# Side-chain substitutions in a minibinder for ribonuclease VapC

The target, ribonuclease VapC from Planctomycetota (possibly one domain of the protein): MSLYVVDASVGIKWFLPEAGAADALRLQDAHHELHVPTLFDAEVTNVLWKRVRRGDLSRTDADDLVARLPPLPVTRHPQLPLLPTAFEFACRMDRSVYDGLYLALAKHLTGQMVTADERLVNSLAGTPLATFVLLLRDLP

The starting design, a 68-residue minibinder: MKKTNEEKAKEYAKAVRDLKKEHNFKPGGYDPTDPNARYVSPLELYLFLKENDPEALKEFLEIADSLQ

The site on the target takes in a helical stretch from Lys13 to Phe15, the loop from Leu16 to Ala19, a helix running from Ala21 to Gln28, and a second helical face carrying Asp61, Asp64, Leu65 and Arg68. Every structure and binding outcome here was computed, and none was measured.

## Ala9→Leu

Ala9 sat in the binder's first helix. It had no dependable contacts, since the starting design could not be placed on the target with confidence. With this substitution alone, the mutant was predicted to bind more tightly, and it became the best design so far. Leu9 rested against the target's Pro17, probably because its longer nonpolar side chain could reach the proline ring.

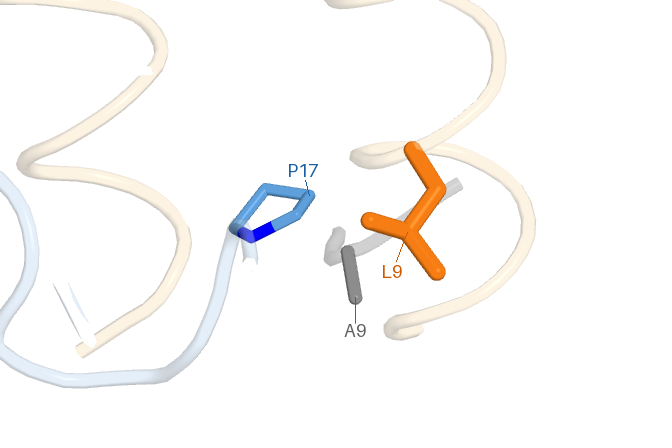
Ala9→Leu beside the target's Pro17, with the old side chain gray, the new one orange and target residues blue. The close-ups each come from a single predicted structure, whose polar contacts are dashed; the text goes by what most predictions agree on, which may be fewer bonds.

## Glu6→Phe and Leu67→Phe

Glu6, in the first helix, had no consistent partner, while Leu67, in the binder's tail, touched the target's Pro17 and Glu18. Carrying both substitutions, the binder was greatly improved in predicted binding, and both were kept.

Phe6 lay against the target's Leu16 and Pro17, and Phe67 added Ala21 to its position's contacts. The binder's Asn5 and Lys50 gained hydrogen bonds to the target backbone at Pro17 and Gln28, respectively, while its Tyr12 left Pro17. The two rings plausibly buried more of the target loop, though neither can be credited separately.

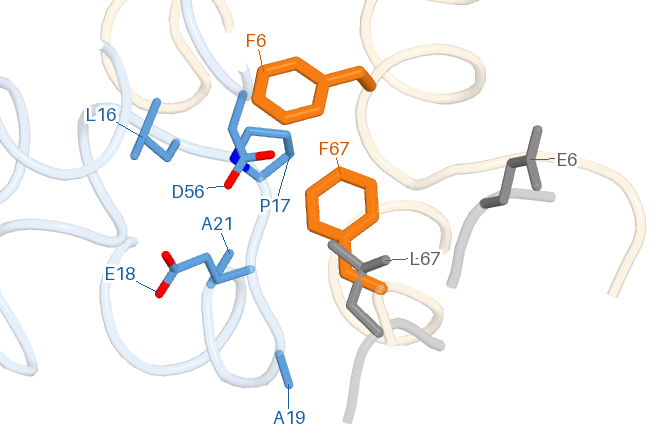
Glu6→Phe and Leu67→Phe with the target's Leu16, Pro17, Glu18 and Ala21.

## Glu44→Asp

Glu44, in the binder's second helix, formed a salt bridge with the target's Arg68. Shortening it seemed neutral for predicted binding, and Glu44 stayed. Aspartate made the same bridge, suggesting that either acid could reach the flexible arginine.

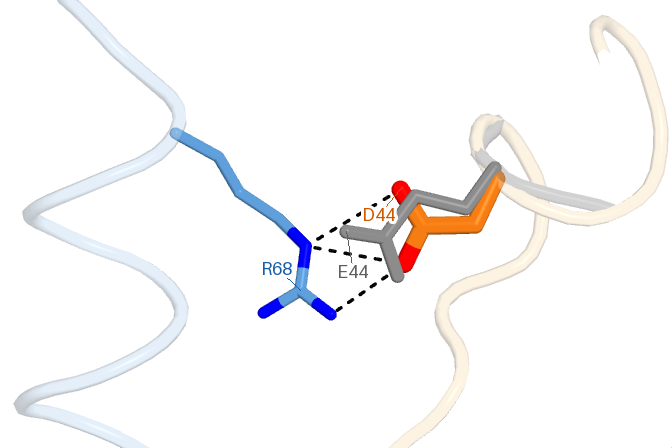
Glu44→Asp beside the target's Arg68.

## Pro42→Trp and Gln68→Tyr

Pro42, in the second helix, nestled among the target's Trp14, Phe15, Leu16, Pro17 and Leu25. The binder's last residue, Gln68, only grazed the target's Ala19. After these substitutions, the binder was expected to bind far more loosely, and no reliable placement emerged. Tryptophan may have been too bulky for the proline's niche, although the tyrosine could also have contributed.

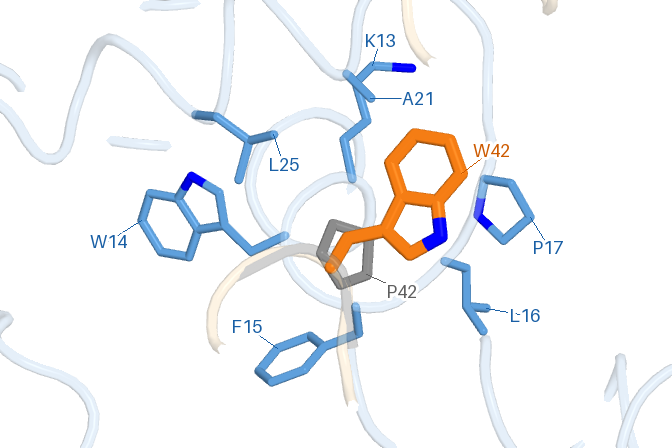
Pro42→Trp with target residues Lys13 to Pro17, Ala21 and Leu25.

## Ser41→Glu

Ser41, in the loop before the binder's second helix, touched the target's Phe15. With glutamate here, predicted binding deteriorated. Glu41 kept Phe15, reached the target's Leu65 and formed a salt bridge with Arg68. However, the binder's Arg38 lost its bridge to the target's Asp64, and Pro42 came away from Pro17. The larger side chain apparently gained its contacts at its neighbors' expense.

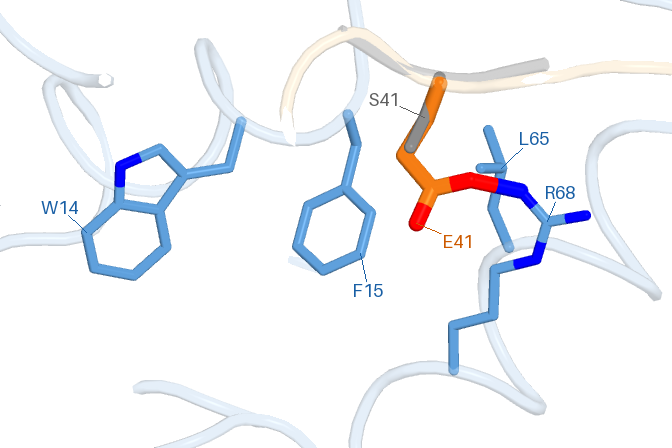
Ser41→Glu with the target's Trp14, Phe15, Leu65 and Arg68.

## Tyr39→Phe and Pro42→Gln

The binder's loop residue Tyr39 hydrogen-bonded to the backbone of the target's Phe15, touched Asp61 and Leu65, and bonded to Arg68 through its own backbone. Pro42 occupied its nonpolar niche. Modelling suggested that this mutant may well bind much less tightly than the best design so far.

Phe39 retained only Leu65. Gln42 hydrogen-bonded to the target backbone at Lys13 and Leu16 but no longer touched Pro17 or Leu25. The missing hydroxyl, the reduced nonpolar packing or both could explain the drop.

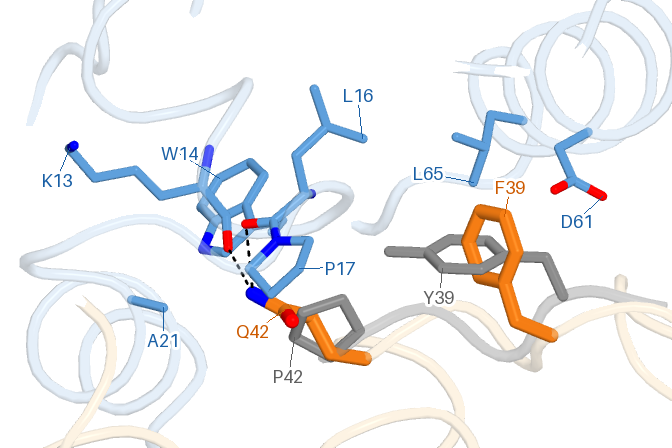
Tyr39→Phe and Pro42→Gln with the target's Lys13, Trp14, Leu16, Asp61 and Leu65.

## Phe60→Asp

Phe60, in the binder's third helix, leaned on the target's Leu25. Carrying aspartate, the binder was severely impaired in predicted binding and could not be positioned reliably. A charge is a poor partner for leucine, and losing the ring may also have loosened the binder's own fold.

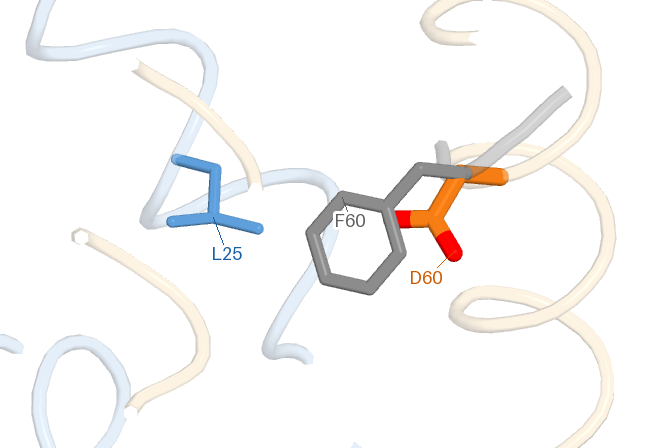
Phe60→Asp beside the target's Leu25.

## Lys20→Phe

Lys20, in the binder's first helix, made no lasting contact with the target. Replacing it seemed to help predicted binding, and this mutant became the best design so far. Phe20 had no regular target partner either, so the contacts did not explain the gain.

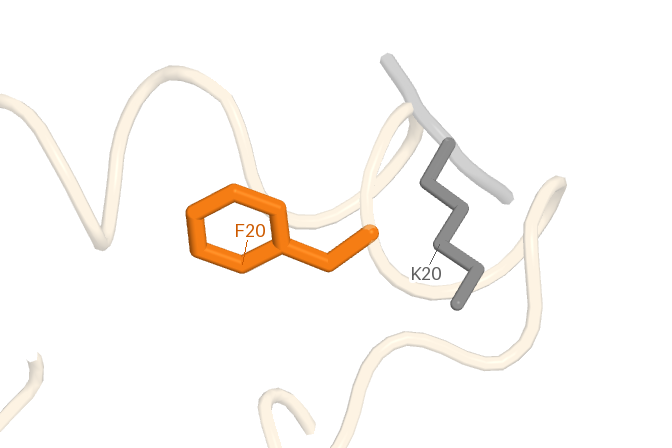
Lys20→Phe, with no target residue near enough to draw.

## Glu44→Asp and Asp53→Ser

Glu44 still paired with the target's Arg68, while the binder's loop residue Asp53 had no consistent target contact. After both substitutions, the binder was expected to bind as before, and neither was kept. Asp44 again preserved the salt bridge, and Ser53 stayed uninvolved.

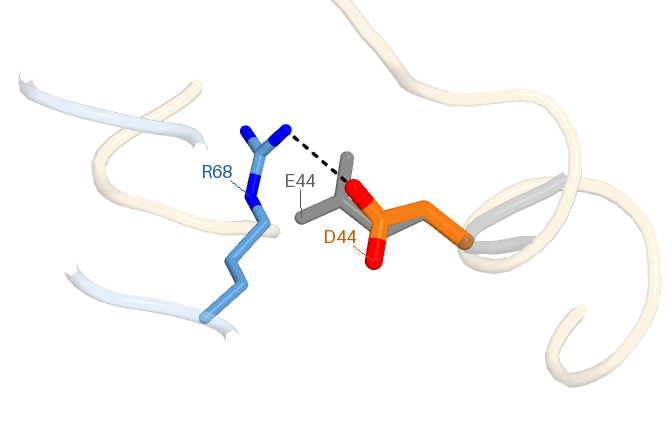
Glu44→Asp and the target's Arg68.

## Asn5→Leu and Pro27→Asp

Asn5, in the binder's first helix, touched the target's Pro17 and hydrogen-bonded to its backbone. Pro27, in a loop, brushed the target's Arg68. The computed result was weaker binding.

Leu5 moved to the target's Leu16, Arg51 and Asp56, and Asp27 found no partner. The binder's Phe6 lost Leu16 and Pro17, although its Tyr12 regained Pro17. The first helix seemed to have shifted, but the loss cannot be assigned to either substitution.

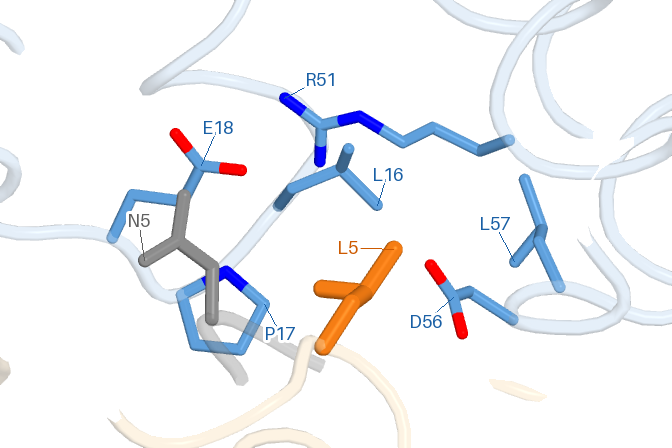
Asn5→Leu, with the old binder laid onto the new pose, near the target's Leu16, Pro17, Arg51 and Asp56.

## Phe6→Tyr and Tyr46→Phe

Phe6 covered the target's Leu16 and Pro17, and Tyr46, in the second helix, met the target's Leu25 and Gln28. This mutant was predicted to bind about as tightly as the best design so far, which remained in place.

Phe46 kept both contacts, so the hydroxyl there looked dispensable. Tyr6 only skimmed the target's Gly55 and Asp56, while the binder's Asn5 switched from Pro17 to Asp56 and its Leu9 gained Leu57. These new contacts may have offset the losses, which included the bridge from the binder's Arg38 to Asp64.

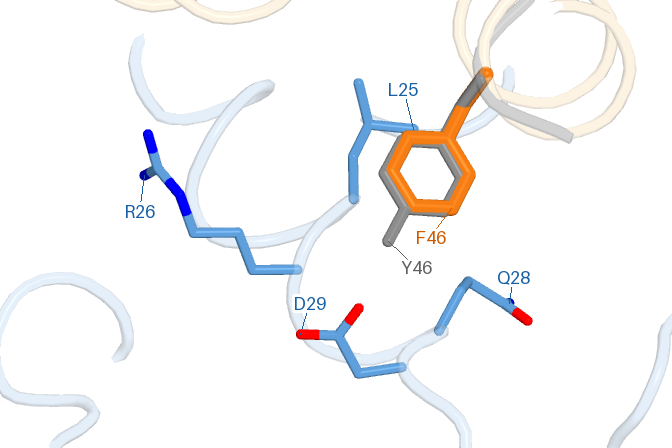
Tyr46→Phe with the target's Leu25, Arg26, Gln28 and Asp29.

## Asn5→Asp

Asn5 hydrogen-bonded to the backbone of the target's Pro17. Carrying aspartate, the binder was heavily impaired in predicted binding. Asp5 still touched Pro17 but lost the bond, and the binder's Asp65 lost its salt bridge to the target's Arg26. Like leucine, aspartate has no side-chain donor for a backbone carbonyl. Its charge may also have been unwelcome near the target's Glu18.

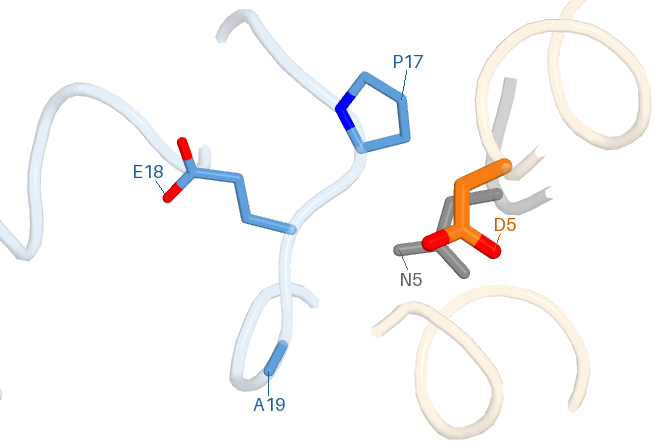
Asn5→Asp with the target's Pro17, Glu18 and Ala19.

## Leu43→Phe and Asp65→Trp

Leu43, in the second helix, made a backbone-to-backbone hydrogen bond with the target's Trp14 and fitted against Trp14, Leu25 and Gln28. Asp65, in the third helix, touched the target's Ala22 and paired with Arg26. Together, the substitutions seemed to hurt predicted binding.

Phe43 kept the old contacts and added the target's Leu72 and Pro73. Trp65 touched Ala22 and Asp23 but could not form the salt bridge, and the binder's Leu61 lost Ala22. Disruption around the third helix is a plausible cause, though neither substitution was tested alone.

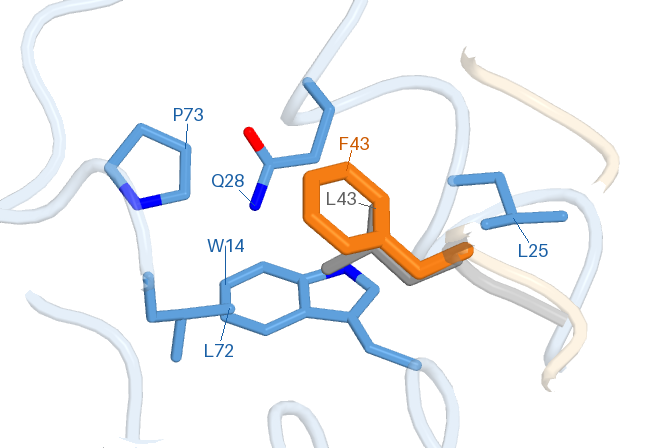
Leu43→Phe with the target's Trp14, Leu25, Gln28, Leu72 and Pro73.

## Asn52→His

Asn52, in the binder's second helix, had no regular target partner. After this substitution, the binder was expected to bind as before, and it was not kept. His52 also stayed out of the interface.

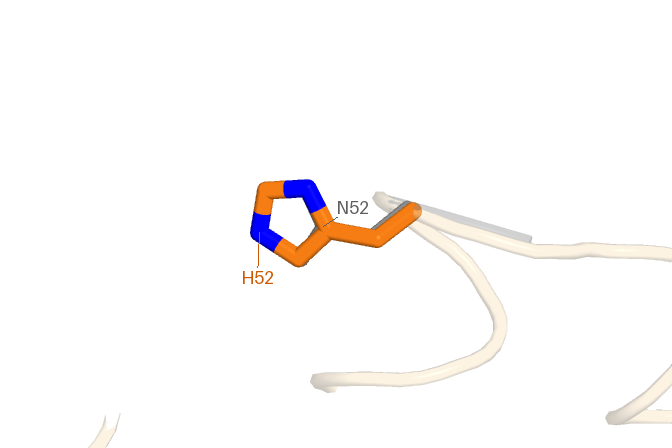
Asn52→His, with no target residue within drawing range.

## Ala15→Ser

Ala15, in the binder's first helix, did not consistently touch the target. With serine, predicted binding held steady and Ala15 was retained. The added hydroxyl found no target partner.

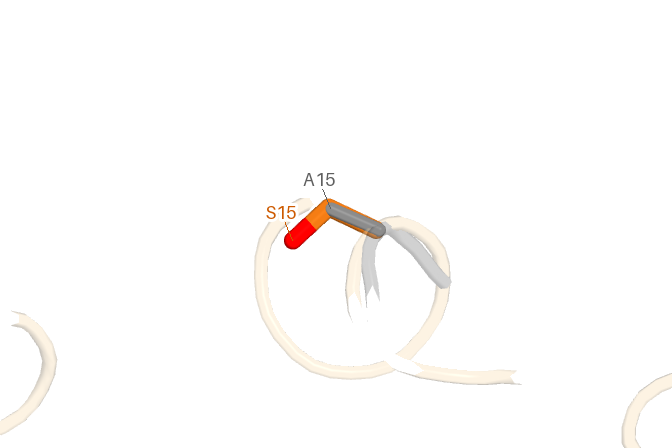
Ala15→Ser, with no target residue close enough to show.

## Tyr39→Lys

Tyr39 hydrogen-bonded to the backbone of the target's Phe15 and lay against Asp61 and Leu65. Taken alone, this substitution was predicted to weaken binding. Lys39 lost all of those contacts, making only a hydrogen bond from its backbone to the target's Arg68. Despite the nearby target aspartates, no salt bridge formed. Together with the earlier Phe39 mutant, this suggested that the position benefits from both ring and hydroxyl.

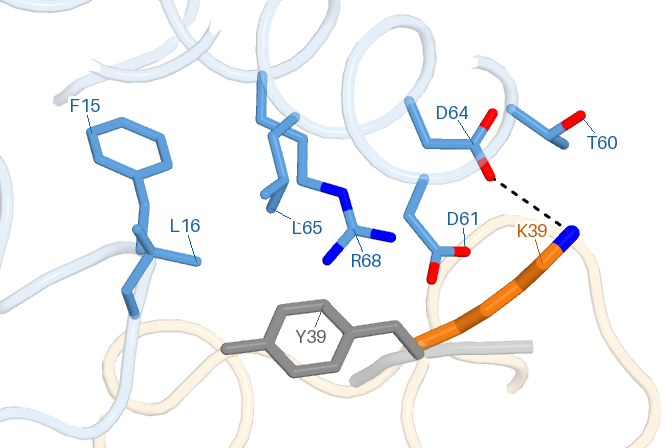
Tyr39→Lys with the target's Phe15, Asp61, Asp64, Leu65 and Arg68.

## Ala56→Lys

Ala56, in the binder's third helix, had no lasting target contact. Carrying lysine, the binder was essentially unchanged in predicted binding, so the alanine stayed. Lys56 likewise did not engage the target.

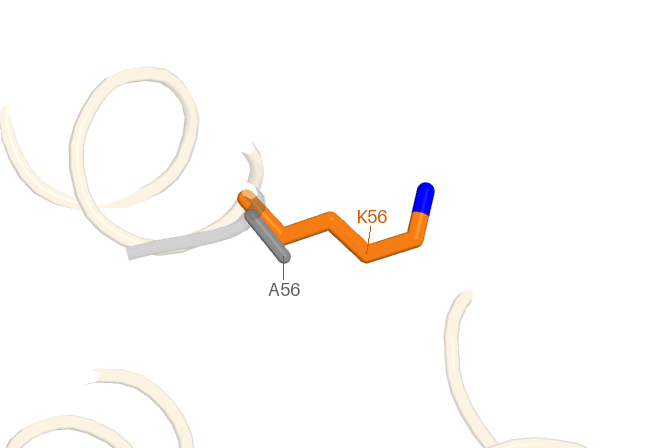
Ala56→Lys, with no target residue near enough to appear.

## Ala64→Ser

Ala64, in the binder's third helix, sat against the target's Ala22. Serine here seemed to hurt predicted binding badly. Ser64 touched both Ala21 and Ala22, and the binder's Arg38 and Tyr39 even gained contacts, so the contacts alone did not account for the drop. Burying a hydroxyl against two methyl groups may have been costly.

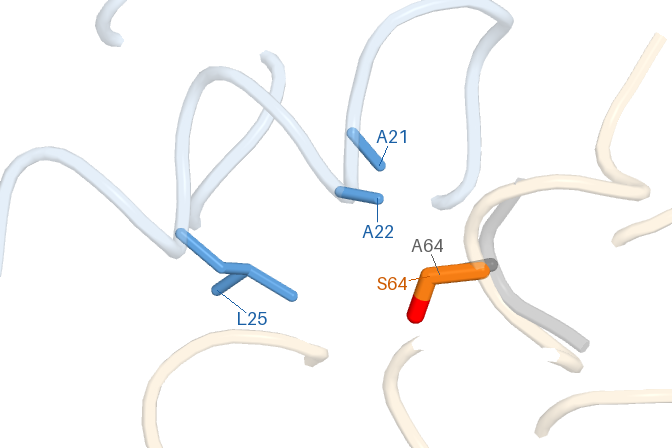
Ala64→Ser with the target's Ala21, Ala22 and Leu25.

## The best design

The best design overall combined Glu6→Phe, Ala9→Leu, Lys20→Phe and Leu67→Phe: MKKTNFEKLKEYAKAVRDLFKEHNFKPGGYDPTDPNARYVSPLELYLFLKENDPEALKEFLEIADSFQ

It had a confidently modelled interface and was predicted to bind far better than the starting design.

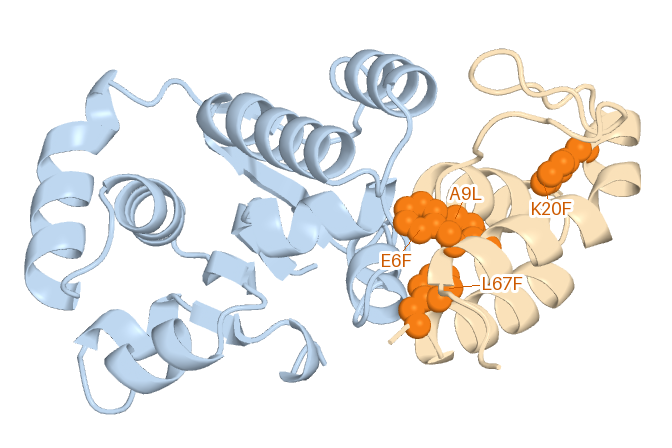
The final complex, with the target pale blue, the binder pale orange and side chains that differ from the start as orange spheres.

## What this target wants from a binder

The predictions favor nonpolar cover for the target's Pro17 loop, supplied by the binder's Phe6, Leu9 and Phe67, with a hydrogen-bond donor, Asn5, alongside. At the center, they favor compact Pro42 and Leu43 against the target's Trp14 and Leu25, plus an aromatic ring at binder position 46. The binder's Phe60, Leu61 and small Ala64 provide a nonpolar face for the target's Ala22 and Leu25. Phe20 was also favored, for reasons the interface did not reveal.

The polar contacts in the best model run from the binder's Tyr39 to the target's Phe15 backbone, and from its Arg38, Glu44 and Asp65 to the target's Asp64, Arg68 and Arg26, respectively. Either acid served at position 44.

The predictions argue against acids at binder positions 5, 41 and 60, serine at 64 and lysine at 39. Less certainly, because they were only tested alongside other substitutions, they also disfavor replacing Pro42 or Asp65. Extra contacts did not reliably improve predicted binding, particularly when existing ones were displaced.